The target was a bacterial uroporphyrin-III C-methyltransferase.

Target sequence: MARIELRRIYAPAGENEGFVVLVDRIWPRGISKERAGVDYWAKSIAPSSELRRWFGHIPDRFPEFESRYEHELDENPDVPGFLDLLGGHDRITLVYAAKDELHNNAVVLSAYLASRV

Starting minibinder sequence: MTPIERQDRVAARRAQSDDRLLRSFAQKMRRALARYLGGGVNAPVVKAQARLLMRYLEKPQGNATDEERAVFDALLEALA

Folding the sequences together gives this model.
């Protein structure tokens, strides 16, 4: 079973993060790909642009955002291949840009993966 | 009982709620705790799920109890 960790991409990287996966659809501002330390950009796994814009990181919308994002993941044809990719790693760190460390897509995805990998 | 075991008992009770969202948060809390004990997630993952559950319990429809608040606080202290 892979170990799953969370980190905000703007926070200092840990020493042993394993496979570092960016889980946002939009590349974080101010971070070059050369310096990001991101091993894989899971752009197609991220919430749809429509869902992201509707959510707007408004905490009261998080329960509905979580439900809708989980449904997007359930219907996403790229998820099986993503799970296979993750299964090749003992440690996975999901990185995200959002300032709200609680109400974000990476938290939802970490819970989704915990029951699947 | 450990703080993790106490939190799991709270989550197990709330997983029986008629409130669909509360059931969902409670079930996710239970899964995160089980994965933590097995080394499959780290403390930040568990703390995030605990805070989401507690935030919902503090809403009027959640009707958080003093026991649930104490269990949550003890979990955060244990994972500090």
């Amino acid at each position: 079973m892979a170990r799953i960790e969370l980190r905000r991409i703007y926070a200092p990287a840990g020493e042993n993060e394993g496979f570092v996966v960016l889980v946002d659809r939009i590349w974080p501002r101010g971070i070059s790909k050369e310096r990001a330390g991101v091993d894989y950009w899971a752009k197609s796994i991220a919430p749809s642009s429509e869902l992201r814009r509707w959510f707007g990181h408004i905490p009261d919308r998080f329960p509905e955002f979580e439900s809708r994002y989980e449904h997007e993941l359930d219907e996403n044809p790229d998820v099986p291949g993503f799970l296979d990719l993750l299964g090749g790693h003992d440690r996975i760190t999901l990185v995200y840009a959002a300032k709200d460390e609680l109400h974000n897509n990476a938290v939802v995805l970490s819970a989704y993966l915990a029951s699947r990998v | 009982m450990t703080p993790i075991e106490r939190q799991d008992r709270v989550a197990a009770r709330r997983a029986q709620s008629d409130d669909r969202l509360l059931r969902s948060f409670a079930q996710k809390m239970r899964r995160a705790l089980a994965r933590y004990l097995g080394g499959g997630v780290n403390a930040p993952v568990v703390k995030a799920q605990a805070r989401l559950l507690m935030r919902y319990l503090e809403k009027p429809q959640g009707n958080a109890t003093d026991e649930e608040r104490a269990v949550f606080d003890a979990l955060l202290e244990a994972l500090a």

Every structure, and every verdict on whether a change helped, hurt or preserved binding, was computed rather than measured.

The first variant, Lys28Arg in the binder's second helix, was predicted to impair binding. Lysine had packed against target Glu66 and formed salt bridges with Glu66 and Glu70, whereas with arginine the binder could not be placed reliably. Both side chains are positive, so charge alone was apparently not enough.

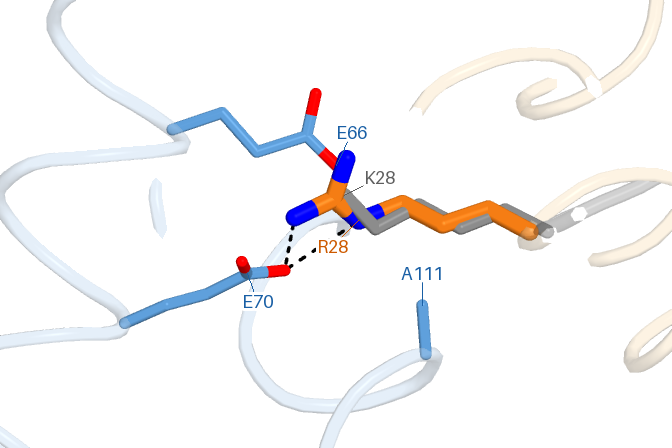
Lys28Arg, with the old side chain in gray, the new one in orange, and target Glu66, Glu70 and Ala111 in blue. In every panel, a dashed line is a polar contact in that particular model; the text follows the consensus of the predictions, so the two can differ.

Arg55Glu, in the third helix, was predicted to improve binding greatly. Arginine had simply rested against target His103, while glutamate kept that packing and added a hydrogen bond to it. A carboxylate is a good acceptor for a histidine ring, which plausibly explained the gain. This variant became the running best.

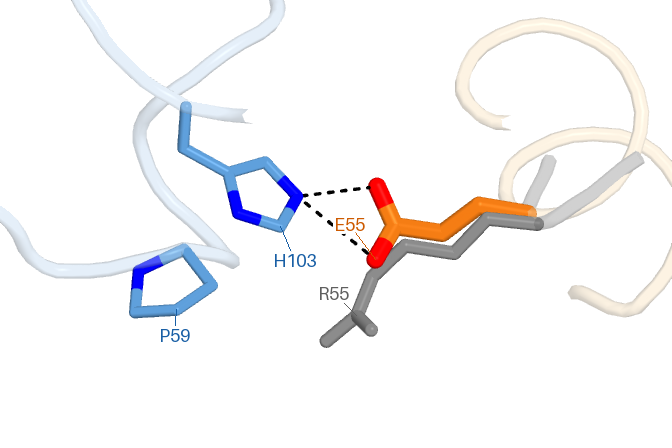
Arg55Glu beside target Pro59 and His103.

The next variant paired Arg35Trp in the second helix with Arg51Ile in the third, and the prediction was impaired binding. Tryptophan still lay against target Met1, Ala114 and Val117 and bonded to the Ala114 backbone, but lost arginine's hydrogen bonds to the backbones of Ala2 and Val117. Isoleucine preserved the contact with target Leu102. Elsewhere, binder Gly40 lost its backbone bond to target Ile4, and binder Arg20 gained a salt bridge with target Glu64. Neither substitution could be blamed separately.

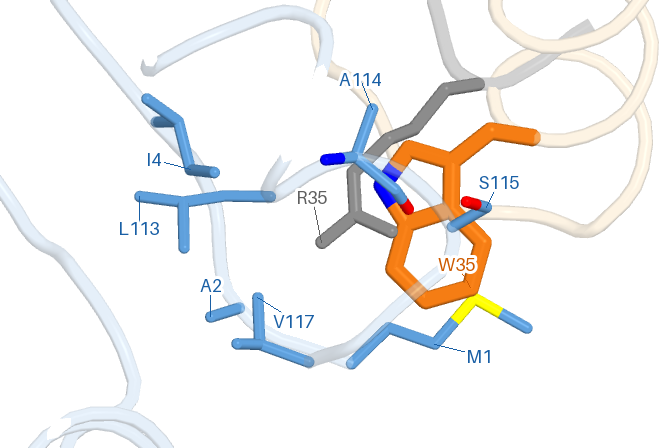
Arg35Trp among target Met1, Ala2, Ala114 and Val117.

Val45Ile, in the third helix, was predicted to impair binding severely. Valine had sat against target Leu6, on a strand, and the isoleucine variant had no dependable bound arrangement. Since isoleucine is only one carbon larger, the result suggested a site with little room to spare.

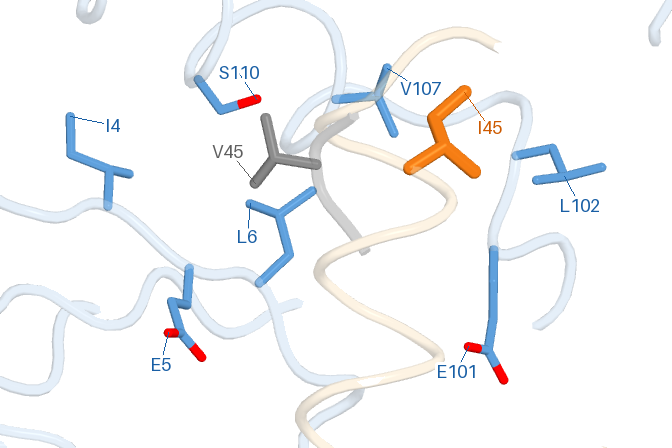
Val45Ile with target Ile4, Glu5, Leu6, Val107 and Ser110.

With Arg51Tyr, predicted binding was essentially unchanged, and the running best kept its arginine. Either side chain leaned on target Leu102, so an aromatic ring could apparently stand in for arginine's hydrocarbon stem. A new hydrogen bond from the backbone of binder Gly39 to target Arg3 brought no evident advantage.

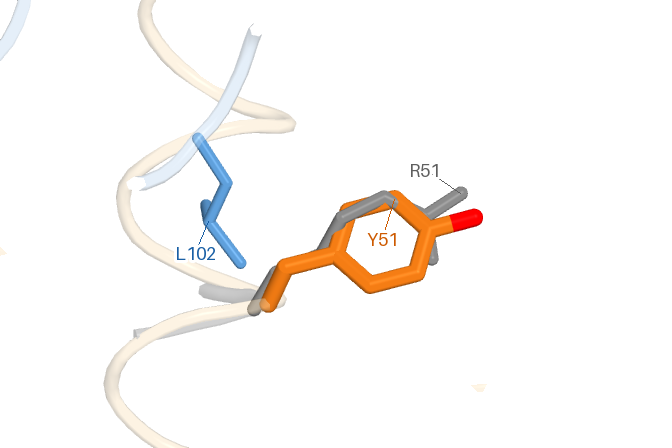
Arg51Tyr next to target Leu102.

In the second helix, Leu21Tyr was predicted to improve binding. Leucine had touched target Pro63, and tyrosine reached across both Pro63 and Glu64, so its broad ring may have covered this helical surface better. The bond from binder Gly39 to target Arg3 appeared here too, though it had shown no benefit with Arg51Tyr. Tyr21 joined Glu55 in the running best.

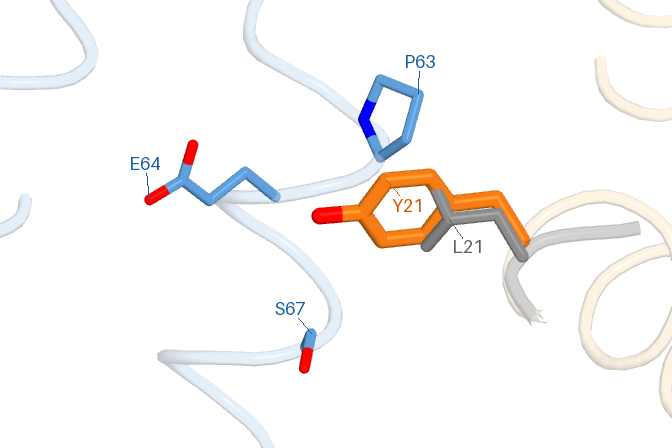
Leu21Tyr alongside target Pro63, Glu64 and Ser67.

Arg35Phe came next and was predicted to impair binding sharply. The ring retained packing against target Met1 and Ala114 but could not donate arginine's hydrogen bonds to the backbones of Ala2, Ala114 and Val117. Binder Gly39 also let go of target Arg3, and binder Val45 of target Glu5. A rigid, bulky ring may have fitted poorly among these backbone groups and disturbed the neighboring contacts.

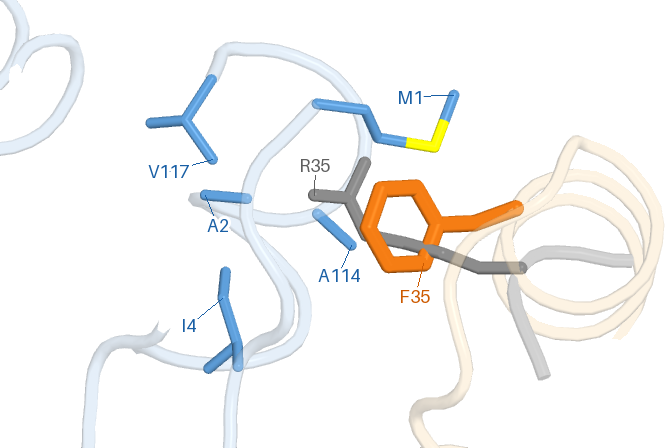
Arg35Phe with target Met1, Ala2, Ile4, Ala114 and Val117.

Arg51Phe made little difference to predicted binding and was not carried forward. Phenylalanine met target Leu102 just as arginine and tyrosine had. This position seemed to need only some nonpolar surface against the leucine, with neither a charge nor a hydroxyl adding much.

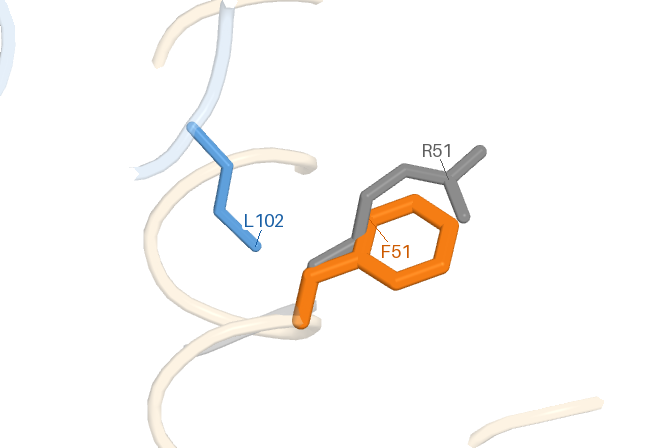
Arg51Phe beside target Leu102.

Predicted binding also held steady with Phe25Arg, in the second helix. Phenylalanine's packing against target Phe62 and Pro63 gave way to a salt bridge with target Glu66. Meanwhile binder Tyr21 lost contact with target Glu64, and binder Lys28 stopped packing against target Glu66 and Ala111. The new charge pair may have roughly offset the lost packing. The running best retained Phe25.

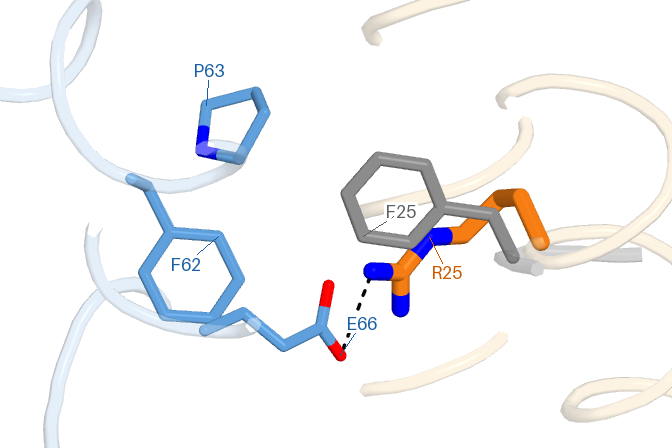
Phe25Arg near target Phe62, Pro63 and Glu66.

Gln16Arg, in the first helix, was predicted to impair binding heavily. Glutamine had made no consistent contact with the target, yet the arginine variant could not be positioned with any certainty. The contacts did not explain this result.

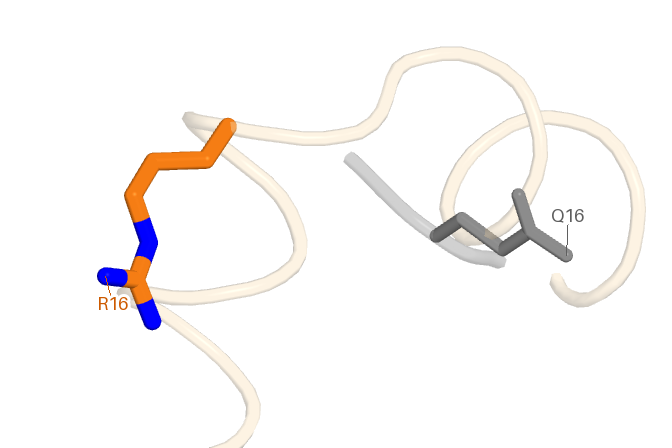
Gln16Arg laid onto the earlier design's pose, with no target residue near enough to draw.

Arg35Trp then returned on its own and was predicted to impair binding. Tryptophan packed against target Met1, Ala114 and Val117, but of arginine's backbone partners it kept only Ala114. Binder Lys28 lost its salt bridge with target Glu66, and binder Gly39 and Val45 lost contacts with target Arg3 and Glu5. Ring bulk again seemed a likely cause, perhaps softened relative to phenylalanine because an indole can donate a hydrogen bond.

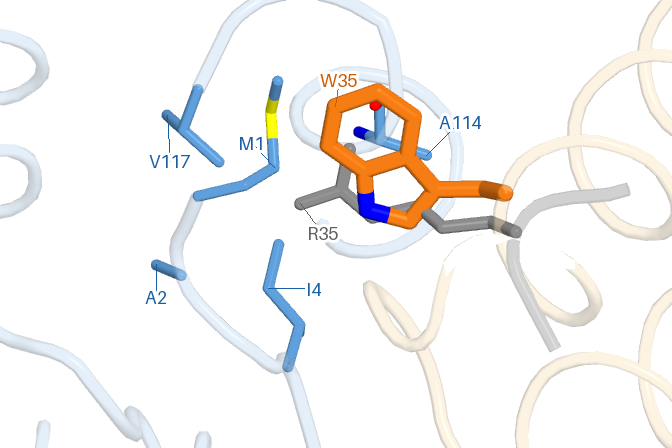
Arg35Trp with target Met1, Ala2, Ile4, Ala114 and Val117.

For Tyr56Phe, in the third helix, the prediction was greatly impaired binding. Both rings rested on target Pro63, but the binder shifted: its Lys28 left target Ala111, and its Arg35 lost target Met1 and the bond to the Ala2 backbone. The hydroxyl therefore seemed to help seat the binder, although no contact with the target showed how.

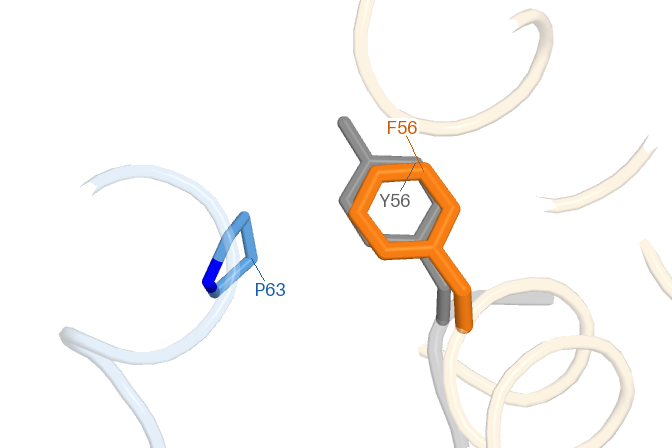
Tyr56Phe next to target Pro63.

Val45Ala was predicted to impair binding by a wide margin. Valine had packed against target Glu5 and Leu6, and with alanine no trustworthy placement emerged. Taken with the isoleucine result, this pointed to a closely sized site, which a methyl group underfilled and a longer branch crowded.

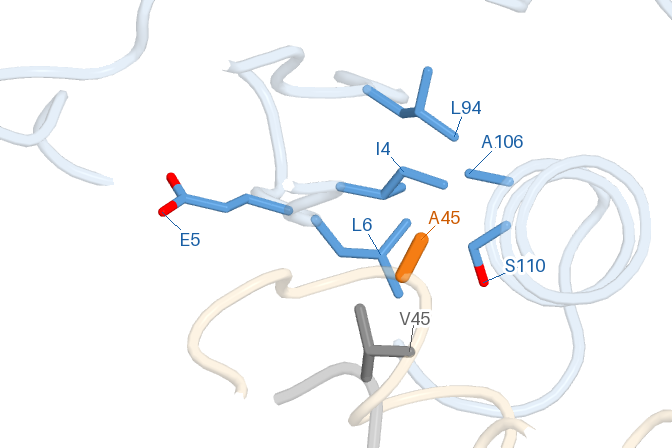
Val45Ala laid onto the earlier design's pose, with target Ile4, Glu5, Leu6 and Ser110.

Together, Tyr21Lys and Val45Phe were predicted to impair binding strongly. Lysine kept tyrosine's contacts with target Pro63 and Glu64 and added a salt bridge to Glu64. Phenylalanine lay against target Ser110 and Ala111 instead of valine's partners, Glu5 and Leu6, and binder Asn42 lost its backbone bond to target Ile4. The earlier sensitivity of position 45 made phenylalanine the likelier cause, but this variant did not isolate it.

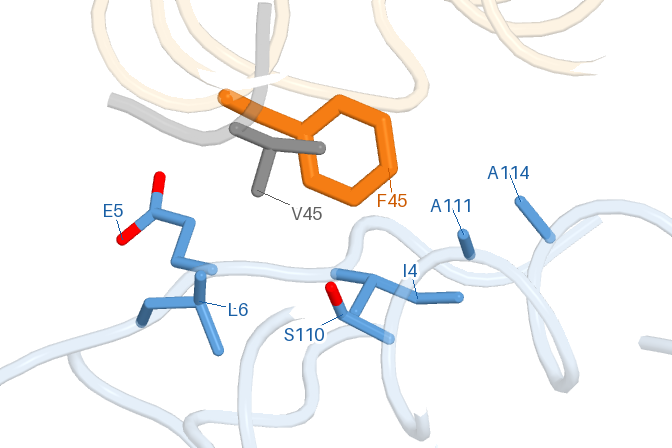
Val45Phe among target Ile4, Glu5, Leu6, Ser110 and Ala111.

Asn42Gly, in the loop before the third helix, came with Pro44Thr in that helix, and the pair was predicted to improve binding. Glycine gave up asparagine's packing against target Glu5 but kept the backbone bond to Ile4. Where proline had made no lasting contact, threonine bonded to target Glu5 through both backbone and side chain, bonded to the backbone of target Leu6, and packed against that leucine. Binder Val45 gained contacts with target Ile4 and Ser110, while binder Arg35 and Gly39 lost their bonds to target Ala2 and Arg3.

Threonine offers a hydroxyl and a backbone NH, both absent from proline and both suited to a strand's polar groups. That may have helped, but the credit belonged to the pair, and both entered the running best.

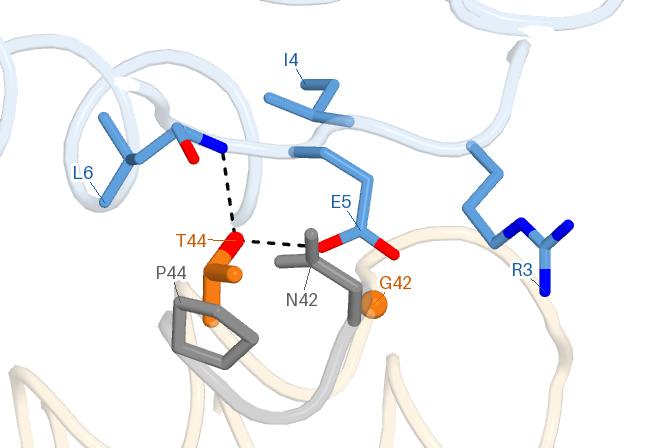
Asn42Gly and Pro44Thr along target Arg3, Ile4, Glu5 and Leu6.

Leu52Pro with Glu55Asp, both in the third helix, was predicted to impair binding drastically. Proline kept leucine's contact with target Phe62 but lost Leu102, and aspartate only grazed target His103, without glutamate's hydrogen bond. Binder Gln49 did gain a bond to the backbone of target Val107. Proline tends to disrupt helices and aspartate has a shorter reach, so either or both could have been responsible.

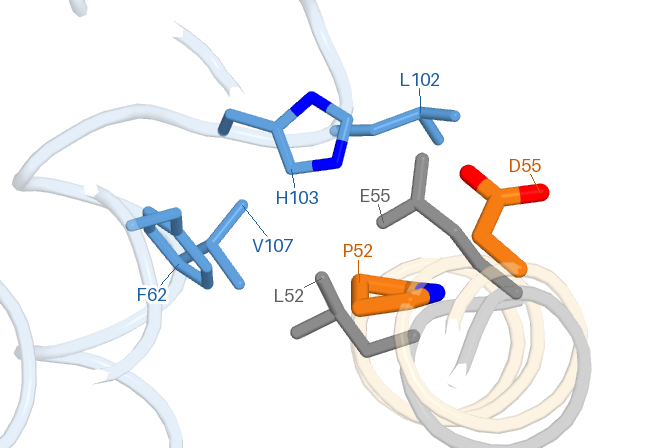
Leu52Pro and Glu55Asp with target Phe62, Leu102, His103 and Val107.

Arg35Ala left predicted binding about where it was, and the running best stayed in place. Arginine had packed against target Ala114 and bonded to the Val117 backbone, whereas alanine scarcely reached Ala114. Binder Lys28 also lost its salt bridge with target Glu66. Arginine's contacts thus looked dispensable here, suggesting that the aromatic substitutions had suffered more from bulk than from missing hydrogen bonds, though they were made in earlier designs.

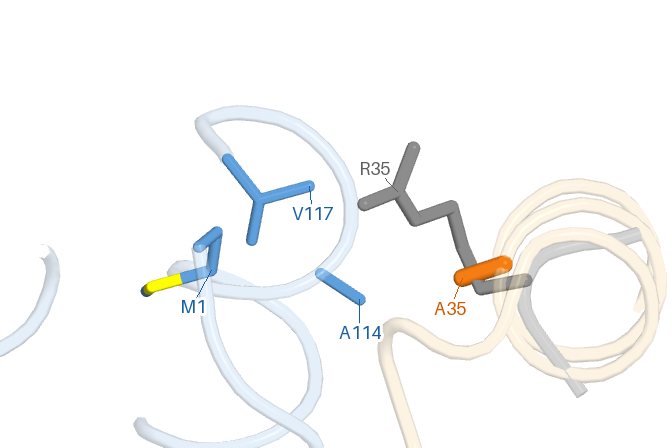
Arg35Ala near target Met1, Ala114 and Val117.

The best design overall carried Leu21Tyr, Asn42Gly, Pro44Thr and Arg55Glu. It was predicted to bind far better than the starting minibinder, and its interface was modelled with confidence.

Final sequence: MTPIERQDRVAARRAQSDDRYLRSFAQKMRRALARYLGGGVGATVVKAQARLLMEYLEKPQGNATDEERAVFDALLEALA

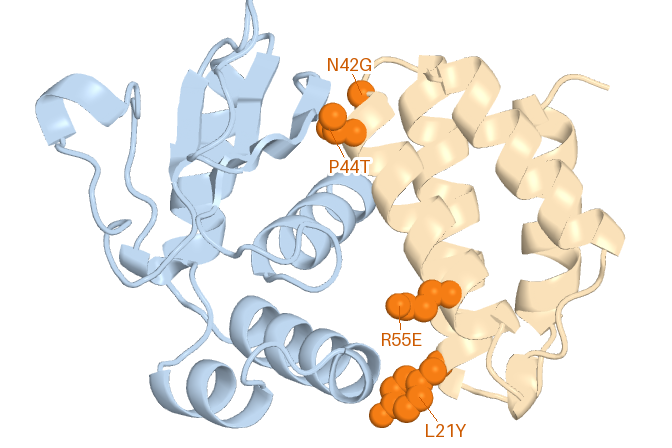
The whole final complex, with the target in pale blue, the binder in pale orange, and the side chains that differ from the start as orange spheres.

Against this target, the predictions favored a binder that hydrogen-bonded along the target strand from Ile4 to Leu6, using its Gly40 backbone and the combination of Gly42 and Thr44, with a valine-sized side chain at 45. They favored glutamate at binder position 55 to bond with target His103, tyrosines at 21 and 56 against target Pro63, and lysine over arginine at 28, facing target Glu66 and Glu70. Binder Leu52 supplied nonpolar packing against target Phe62 and Leu102. There was more freedom at binder position 51, which accepted arginine, tyrosine or phenylalanine, at 25, which accepted phenylalanine or arginine, and at 35, which accepted arginine or alanine.

The binder changes that the predictions argued against were resizing Val45, placing a bulky aromatic ring at 35, removing the Tyr56 hydroxyl, putting arginine at 16, and combining proline at 52 with the shorter acid at 55.